The target is ribulose-phosphate 3-epimerase from Mobiluncus mulieris: MKIKIYPSVLNCDQMHFADQLNAIDSADGVHLDIMDNHFVPNLTWGLPTAQAVVKSTTLPVDAHLMIDNPDRWAPEYAKAGCSIVSFHFEAAKAPLRTAEAIRELGAKPGIALNPATPVSVLADILPRFDQVLLMSVEPGFGGQGFIPEVYPKIKRLRKMIEEARLSTDIEVDGGISDKNIAKVVEAGANVIVAGSFVFKREPARAIAKLREIAVGVR

The starting design is a 90-residue minibinder: QLIGGLTRNEFLDIAEDLLDDIDDAANKVKEDPTKKNIKKFKKAQKALKDHLEKSGVKIEKKDLKYLEGDAQQFDVDKVLSAILKVVDAR

Modelled complex:
Amino acid sequence: MKIKIYPSVLNCDQMHFADQLNAIDSADGVHLDIMDNHFVPNLTWGLPTAQAVVKSTTLPVDAHLMIDNPDRWAPEYAKAGCSIVSFHFEAAKAPLRTAEAIRELGAKPGIALNPATPVSVLADILPRFDQVLLMSVEPGFGGQGFIPEVYPKIKRLRKMIEEARLSTDIEVDGGISDKNIAKVVEAGANVIVAGSFVFKREPARAIAKLREIAVGVR
Amino acid sequence: QLIGGLTRNEFLDIAEDLLDDIDDAANKVKEDPTKKNIKKFKKAQKALKDHLEKSGVKIEKKDLKYLEGDAQQFDVDKVLSAILKVVDAR
Repeated sequence: MKIKIYPSVLNCDQMHFADQLNAIDSADGVHLDIMDNHFVPNLTWGLPTAQAVVKSTTLPVDAHLMIDNPDRWAPEYAKAGCSIVSFHFEAAKAPLRTAEAIRELGAKPGIALNPATPVSVLADILPRFDQVLLMSVEPGFGGQGFIPEVYPKIKRLRKMIEEARLSTDIEVDGGISDKNIAKVVEAGANVIVAGSFVFKREPARAIAKLREIAVGVR
Repeated sequence: QLIGGLTRNEFLDIAEDLLDDIDDAANKVKEDPTKKNIKKFKKAQKALKDHLEKSGVKIEKKDLKYLEGDAQQFDVDKVLSAILKVVDAR
């Protein structure tokens, strides 16, 4: 199972965004958190920023939409050139139509779950998505502590994927550091989002440390 | 070139872990400024100071307040930048 490290730019120095993107160029992708101050109690960036990020990096851009009405907006992030567009199950009225629209525009559709939402909600729709994003903190802010109840949730999701014979990636987002990444990978995740751990350190060395630990589990 | 007997990566791995400890302790003081939490914060600051002294890394005087100040003055990004400036000047 290939391990991917996606630094989240939520807590980067936004006055120096281009430099921050260059600092993480050894990662496997860029995790971009889109928040509307309705689905979550915070506001970040929209389409112009996503377009600028796509143009400013050679890495795939992994857009995580924490917004109301993703059925309307998720296809626009695919048009902007994001390689992966994830939206929350809890926010979507037509998740299958939205996933298909993302795929038709050349991006990979992802489905995200809040910590309290069981993975069983995906049982009938899992084949429609290339990635499942499990929040390991309540969405909206960086720097929160990892929710350990997510470990068995990751294990259940990996079992569902394997039993269905799918190649779906499991992404985990929230509170990841060198202290817990081994257990996250052991539980079955293969796409790891890390924000404050990366940007509170020299980013290239932080990414290398996370990758070394994650790969060492296998 | 070695930094107190360590490679650049070995030195920075330790320094960054110690900065993480200070940042965690600073946040606990900000939430709950008990004598116990303030003592833990000061102990974490000392551990990084000792690591820098052992390694011959001397950050500039203008930046010392971000390391040696109270929990409100501590600034992990400014301390890391100050350390990198010295380390990379070698």

The site on the target is dominated by charged side chains, most of them basic. Phe199, Lys200, Arg205 and Lys209 lie in helices, while Asp178, Lys179, Arg201 and Glu202 lie in loops. The binder faces this surface with helix 1, which presents Arg8, Asn9, Leu12, Asp13, Glu16, Asp17, Asp20 and Asp23, and with helix 4, which presents Leu80.

All structures and changes in binding described here are predictions, not measurements. Each mutant is built on the best design so far, called the reference, and is compared with it. At the outset, the reference is the starting design.

L12E, in helix 1 of the binder, is predicted to diminish binding sharply. In the reference, Leu12 rests against the target's Arg205, whereas the mutant cannot be placed on the target with confidence. A glutamate might seem a natural partner for an arginine, but arginine also has a hydrocarbon stem that suits a nonpolar neighbor. The mutation probably gives up that packing while crowding another negative charge beside the binder's Asp13 and Glu16.

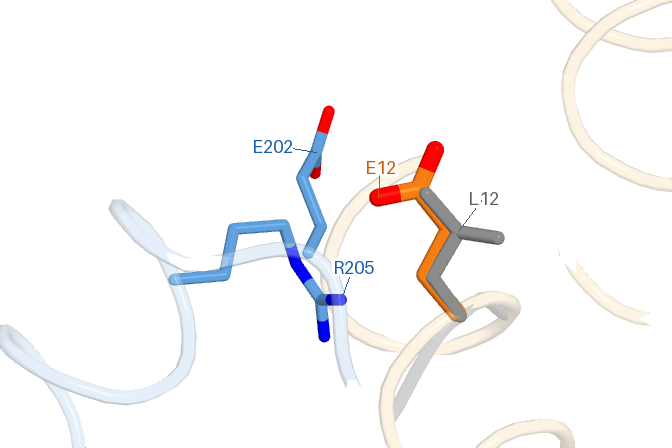
L12E laid onto the reference pose, with the old side chain in gray, the new one in orange, and the target's Glu202 and Arg205 in blue. Only one of the repeated predictions is pictured each time, with dashes for its possible hydrogen bonds; only those that persist from model to model count as bonds in the text.

L84H, in helix 4, is far inferior by the score. Leu84 only grazes the target's Glu202, yet with histidine there is no reliable model of the complex. So slight a contact does not explain so large a loss. One possibility is that the leucine helps hold the binder's own helices together, a job for which a polar ring is less suited.

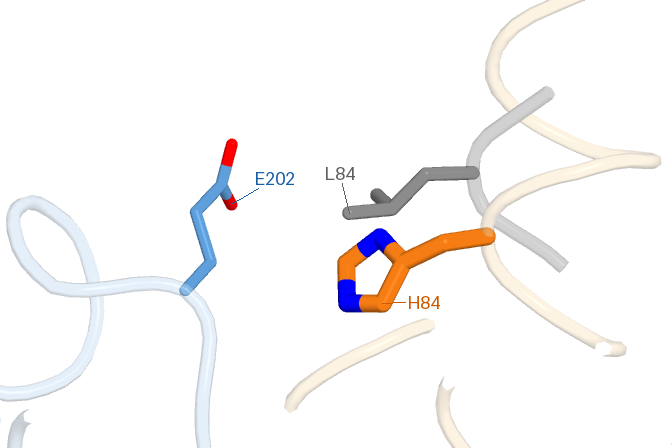
L84H, shown with Glu202 of the target.

L12F is expected to reduce affinity greatly. The packing of Leu12 against the target's Arg205 gives way to an uncertain binding mode. Phenylalanine preserves the nonpolar character of the position, and aromatic rings can stack on arginine, so hydrophobicity alone seems insufficient. The larger, more rigid ring may not fit the space that leucine occupies.

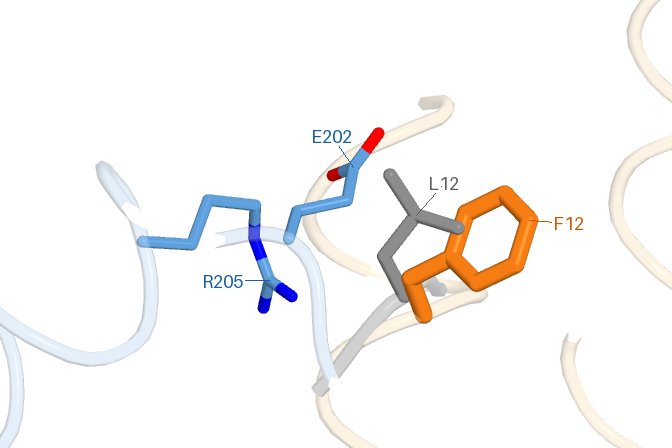
L12F, shown with the target's Glu202 and Arg205.

L12A underperforms in silico, though less severely than the glutamate and phenylalanine mutants. Again no dependable pose emerges. A methyl group is probably too short to reach the target's Arg205 as leucine does. A reasonable reading is that removing the packing carries a cost, and that introducing charge or bulk adds to it. Leu12 stays.

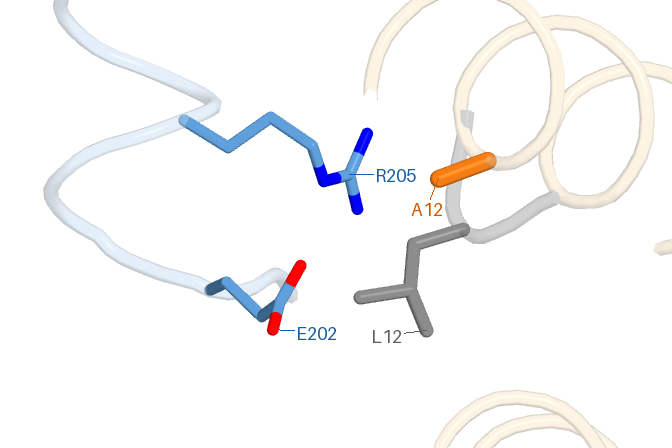
L12A, with Glu202 and Arg205 of the target alongside.

S81K, in helix 4, is predicted to be beneficial. Neither the serine nor the lysine keeps up any contact with the target, so direct interactions do not account for the gain. Lysine generally favors a helix more than serine does and may steady the segment that carries the binder's Leu80. This mutant becomes the reference.

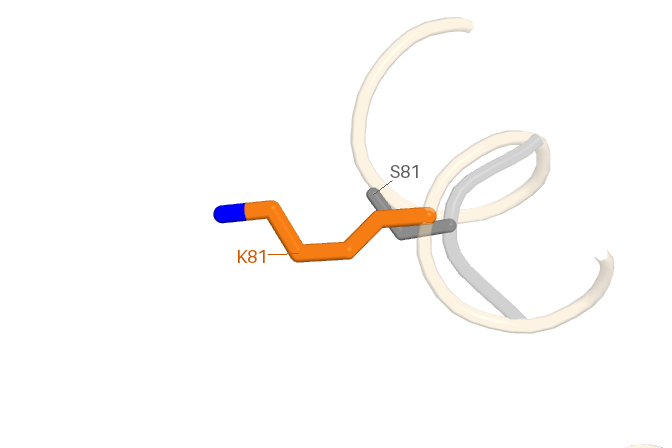
S81K, with no target residue near enough to be drawn.

R8Y and N9Y, made together in helix 1, are predicted to be strongly deleterious. In the reference, Arg8 forms a salt bridge with the target's Glu202, although it also lies near the like charge of Arg205, and Asn9 hydrogen bonds to that same arginine. With tyrosines at both positions, the binder has no well-defined placement. The loss of polar pairing and the added bulk are both plausible causes, and the blame cannot be assigned to either mutation alone.

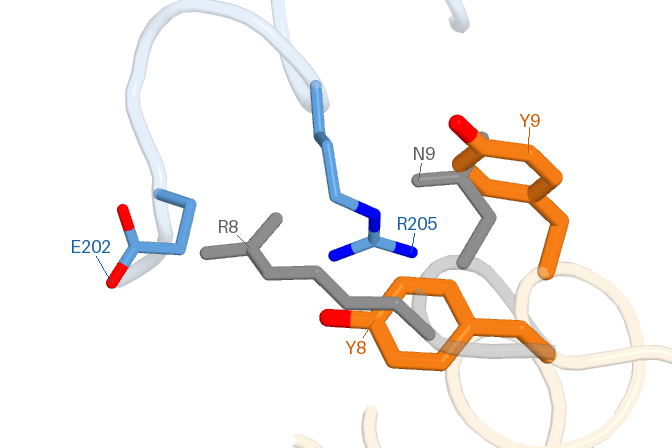
R8Y and N9Y, shown with the target's Glu202 and Arg205.

D77N, in helix 4, is expected to enhance affinity. Aspartate and asparagine both just brush the target's Phe199 and Lys200, so the contacts offer no clear explanation. The mutation removes a negative charge with little change in shape, which might ease repulsion within an acid-rich binder or lower the cost of shedding water at the edge of the interface. Asn77 joins Lys81 in the reference.

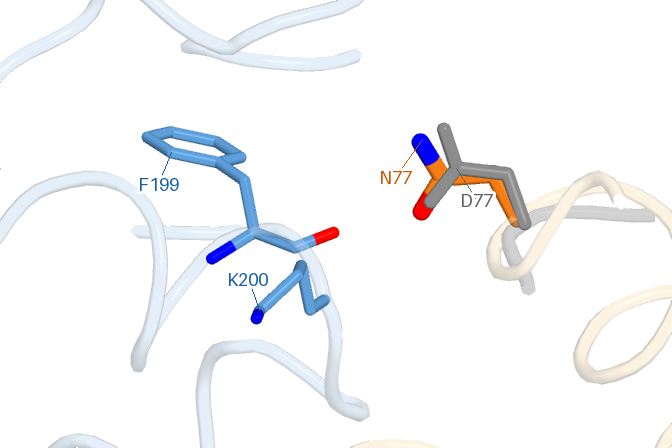
D77N, beside Phe199 and Lys200 of the target.

D20Y, in helix 1, underperforms by a wide margin in silico. Asp20 makes a salt bridge with the target's Arg201, while the tyrosine mutant yields no trustworthy complex. Tyrosine cannot supply the negative charge, and its ring may be hard to accommodate where the binder's Glu16, Asp17 and Leu80 also gather around that arginine.

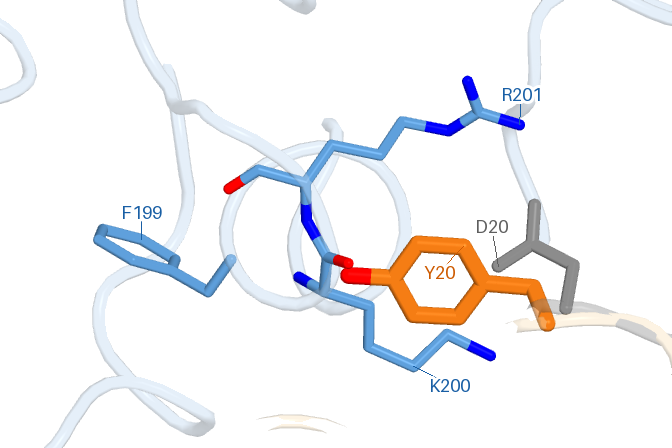
D20Y laid onto the reference pose, with the target's Phe199, Lys200 and Arg201.

The double mutant R8M and D20Q is predicted to diminish binding greatly. Arg8 had paired with the target's Glu202, but Met8 makes no lasting contact. Asp20 had paired with the target's Arg201, but Gln20 merely skims Lys200. Neutral side chains thus cost the binder salt bridges at well-separated points along helix 1. That probably underlies the decline, although the share of each mutation is unknown.

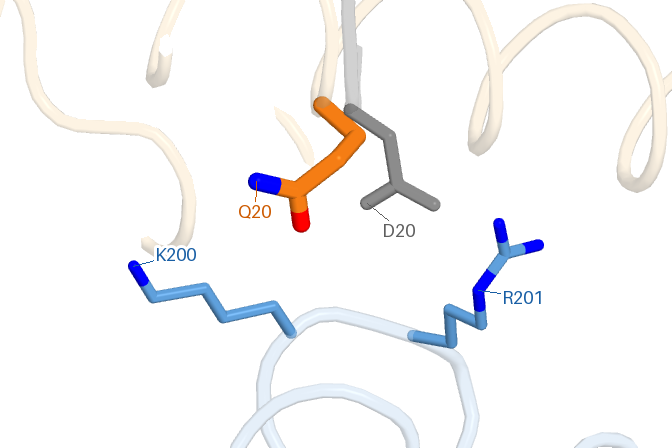
D20Q, shown with Lys200 and Arg201 of the target.

E16D, in helix 1, is far inferior to the reference by the score. Glu16 sits at the center of the interface, where it lies against the target's Arg201, forms salt bridges with Arg201 and Arg205, and hydrogen bonds to the backbone of Glu202. Aspartate has the same charge but is one methylene shorter, and with it the pose becomes uncertain. The position appears to need reach as well as charge, since a backbone partner has little freedom to move toward a shorter side chain.

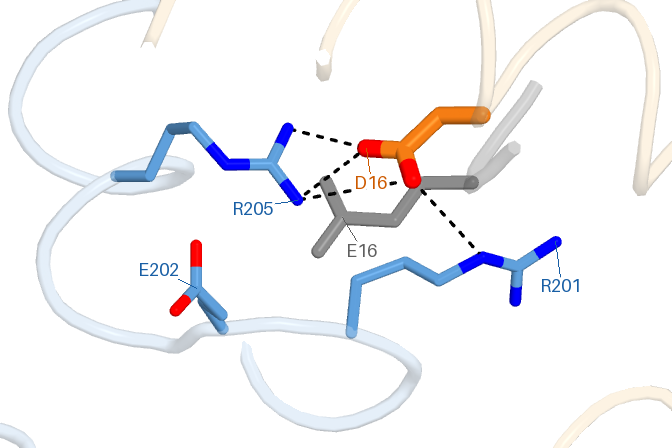
E16D, among the target's Arg201, Glu202 and Arg205.

Combining L80Y with L84H in helix 4 is expected to reduce affinity substantially. In the reference, Leu80 leans on the target's Arg201 and Leu84 lightly touches Glu202, but the mutant has no convincing docked arrangement. L84H was already strongly unfavorable on its own and could account for the whole loss, so this mutant says little about tyrosine at position 80.

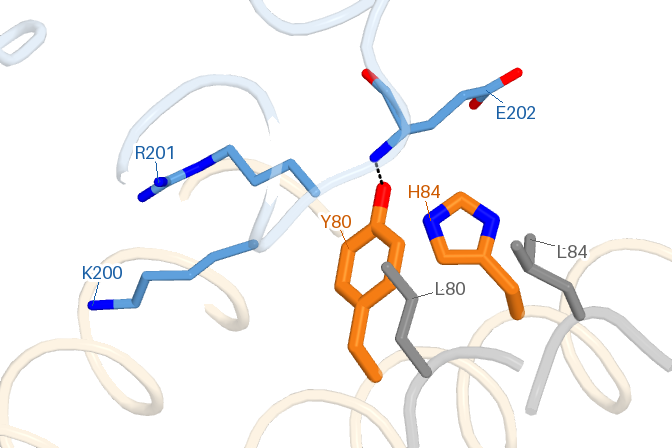
L80Y and L84H, shown with the target's Lys200, Arg201 and Glu202.

The mutant carrying D20E in helix 1 and E53K in helix 2 outperforms the reference in silico. Glu20 retains the salt bridge that Asp20 made with the target's Arg201, and position 53 has no persistent target contact before or after. The longer acid may meet the arginine at a more comfortable geometry, or Lys53 may improve the binder's internal charge balance. Neither mutation is tested alone, and both pass into the new reference.

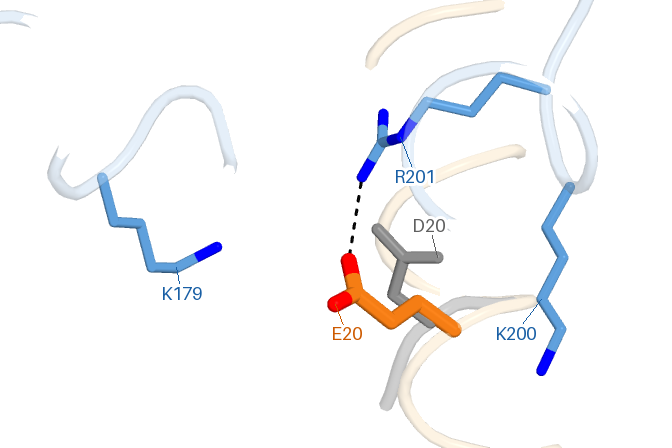
D20E, shown with Lys179, Lys200 and Arg201 of the target.

D23F in helix 1, together with L80R in helix 4, is predicted to be highly deleterious. Asp23 forms a salt bridge with the target's Lys200 and Leu80 packs against Arg201, whereas the mutant cannot be docked reliably. Either change could be responsible: phenylalanine takes away the lysine's acidic partner, and the new arginine puts a positive charge where a nonpolar side chain met a basic residue.

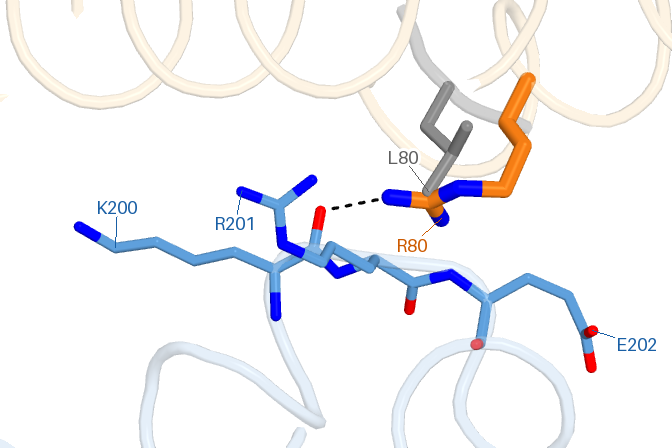
L80R, beside the target's Lys200, Arg201 and Glu202.

L12D paired with D23M underperforms severely in silico. The mutations replace the leucine that lies on the target's Arg205 and the aspartate that pairs with Lys200, leaving the binding mode unresolved. The result agrees with the earlier losses at position 12, particularly the one with glutamate, but it does not reveal how much Asp23 matters by itself.

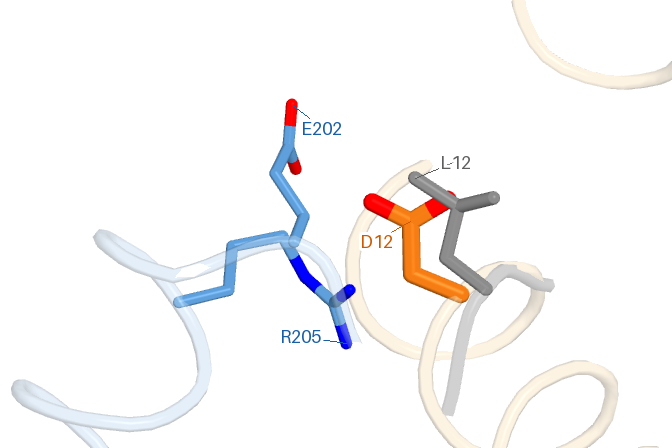
L12D laid onto the reference pose, with Glu202 and Arg205 of the target.

L2T, in a loop, and N9D, in helix 1, are together predicted to be neutral. Position 2 has no stable contact with the target in either form. Asn9 hydrogen bonds to the target's Arg205, and Asp9 engages it through a salt bridge and a backbone hydrogen bond. Salt bridges also appear from the binder's Asp17 to the target's Lys209, and from Glu20 to the target's Lys179. Exposed ion pairs often barely repay the cost of displacing water, which may be why these bring no gain, though the two mutations could also offset each other. The reference is unchanged.

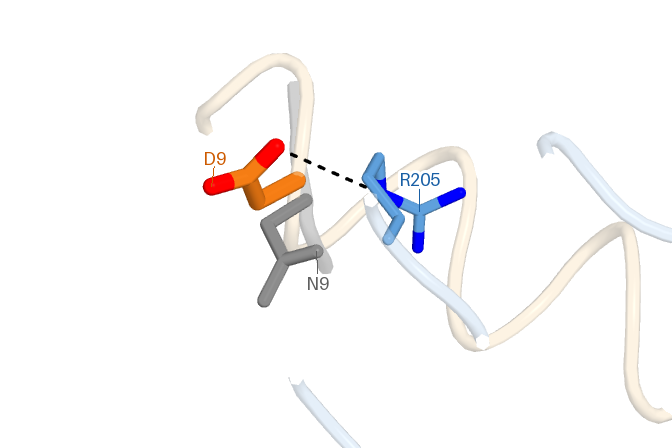
N9D, shown with the target's Arg205.

E20L is predicted to diminish binding. Glu20 forms a salt bridge with the target's Arg201, while Leu20 settles against Lys200 instead. The new packing apparently makes up for only part of what is lost. This fits the other variants at position 20, where both acids serve and the mutants carrying tyrosine or glutamine fall far behind. Glu20 is kept.

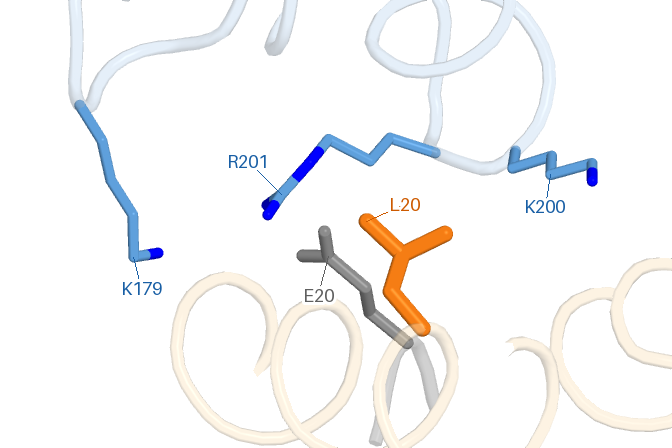
E20L, shown with the target's Lys179, Lys200 and Arg201.

The best design overall carries D20E, E53K, D77N and S81K, and is far superior to the start by the score. Its sequence is: QLIGGLTRNEFLDIAEDLLEDIDDAANKVKEDPTKKNIKKFKKAQKALKDHLKKSGVKIEKKDLKYLEGDAQQFDVNKVLKAILKVVDAR

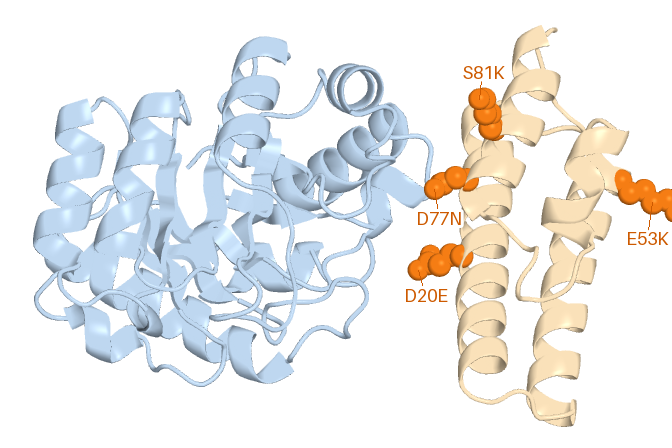
The whole final complex, with the target in pale blue, the binder in pale orange, and the side chains that differ from the start as orange spheres.

The interface of this design is modelled with confidence and largely preserves the starting contacts. In addition, the binder's Val76 packs against the target's Lys200. Some like charges lie close together, with the binder's Arg8, Asp17 and Asp88 near the target's Arg205, Asp178 and Glu202, respectively.

Against this target, the predictions favor an acidic helix face laid along Lys200, Arg201 and Arg205. On the binder, position 16 calls for the full length of glutamate, and position 20 for an acid that pairs with Arg201. Asp13, Asp17 and Asp23 extend the acidic face, Asn9 offers a hydrogen bond, and Arg8 answers the target's Glu202, although none of these is tested in isolation. The target's basic side chains also receive nonpolar packing from the binder's Leu12, Leu80 and Val76, with the clearest evidence for leucine at position 12. Around this core, the predictions prefer leucine to histidine at 84, asparagine to aspartate at 77, and lysine to serine at 81. They disfavor shortening Glu16, removing the charge at position 20, and making position 12 acidic, aromatic or very small, and they give no assurance that extra salt bridges alone will improve a design.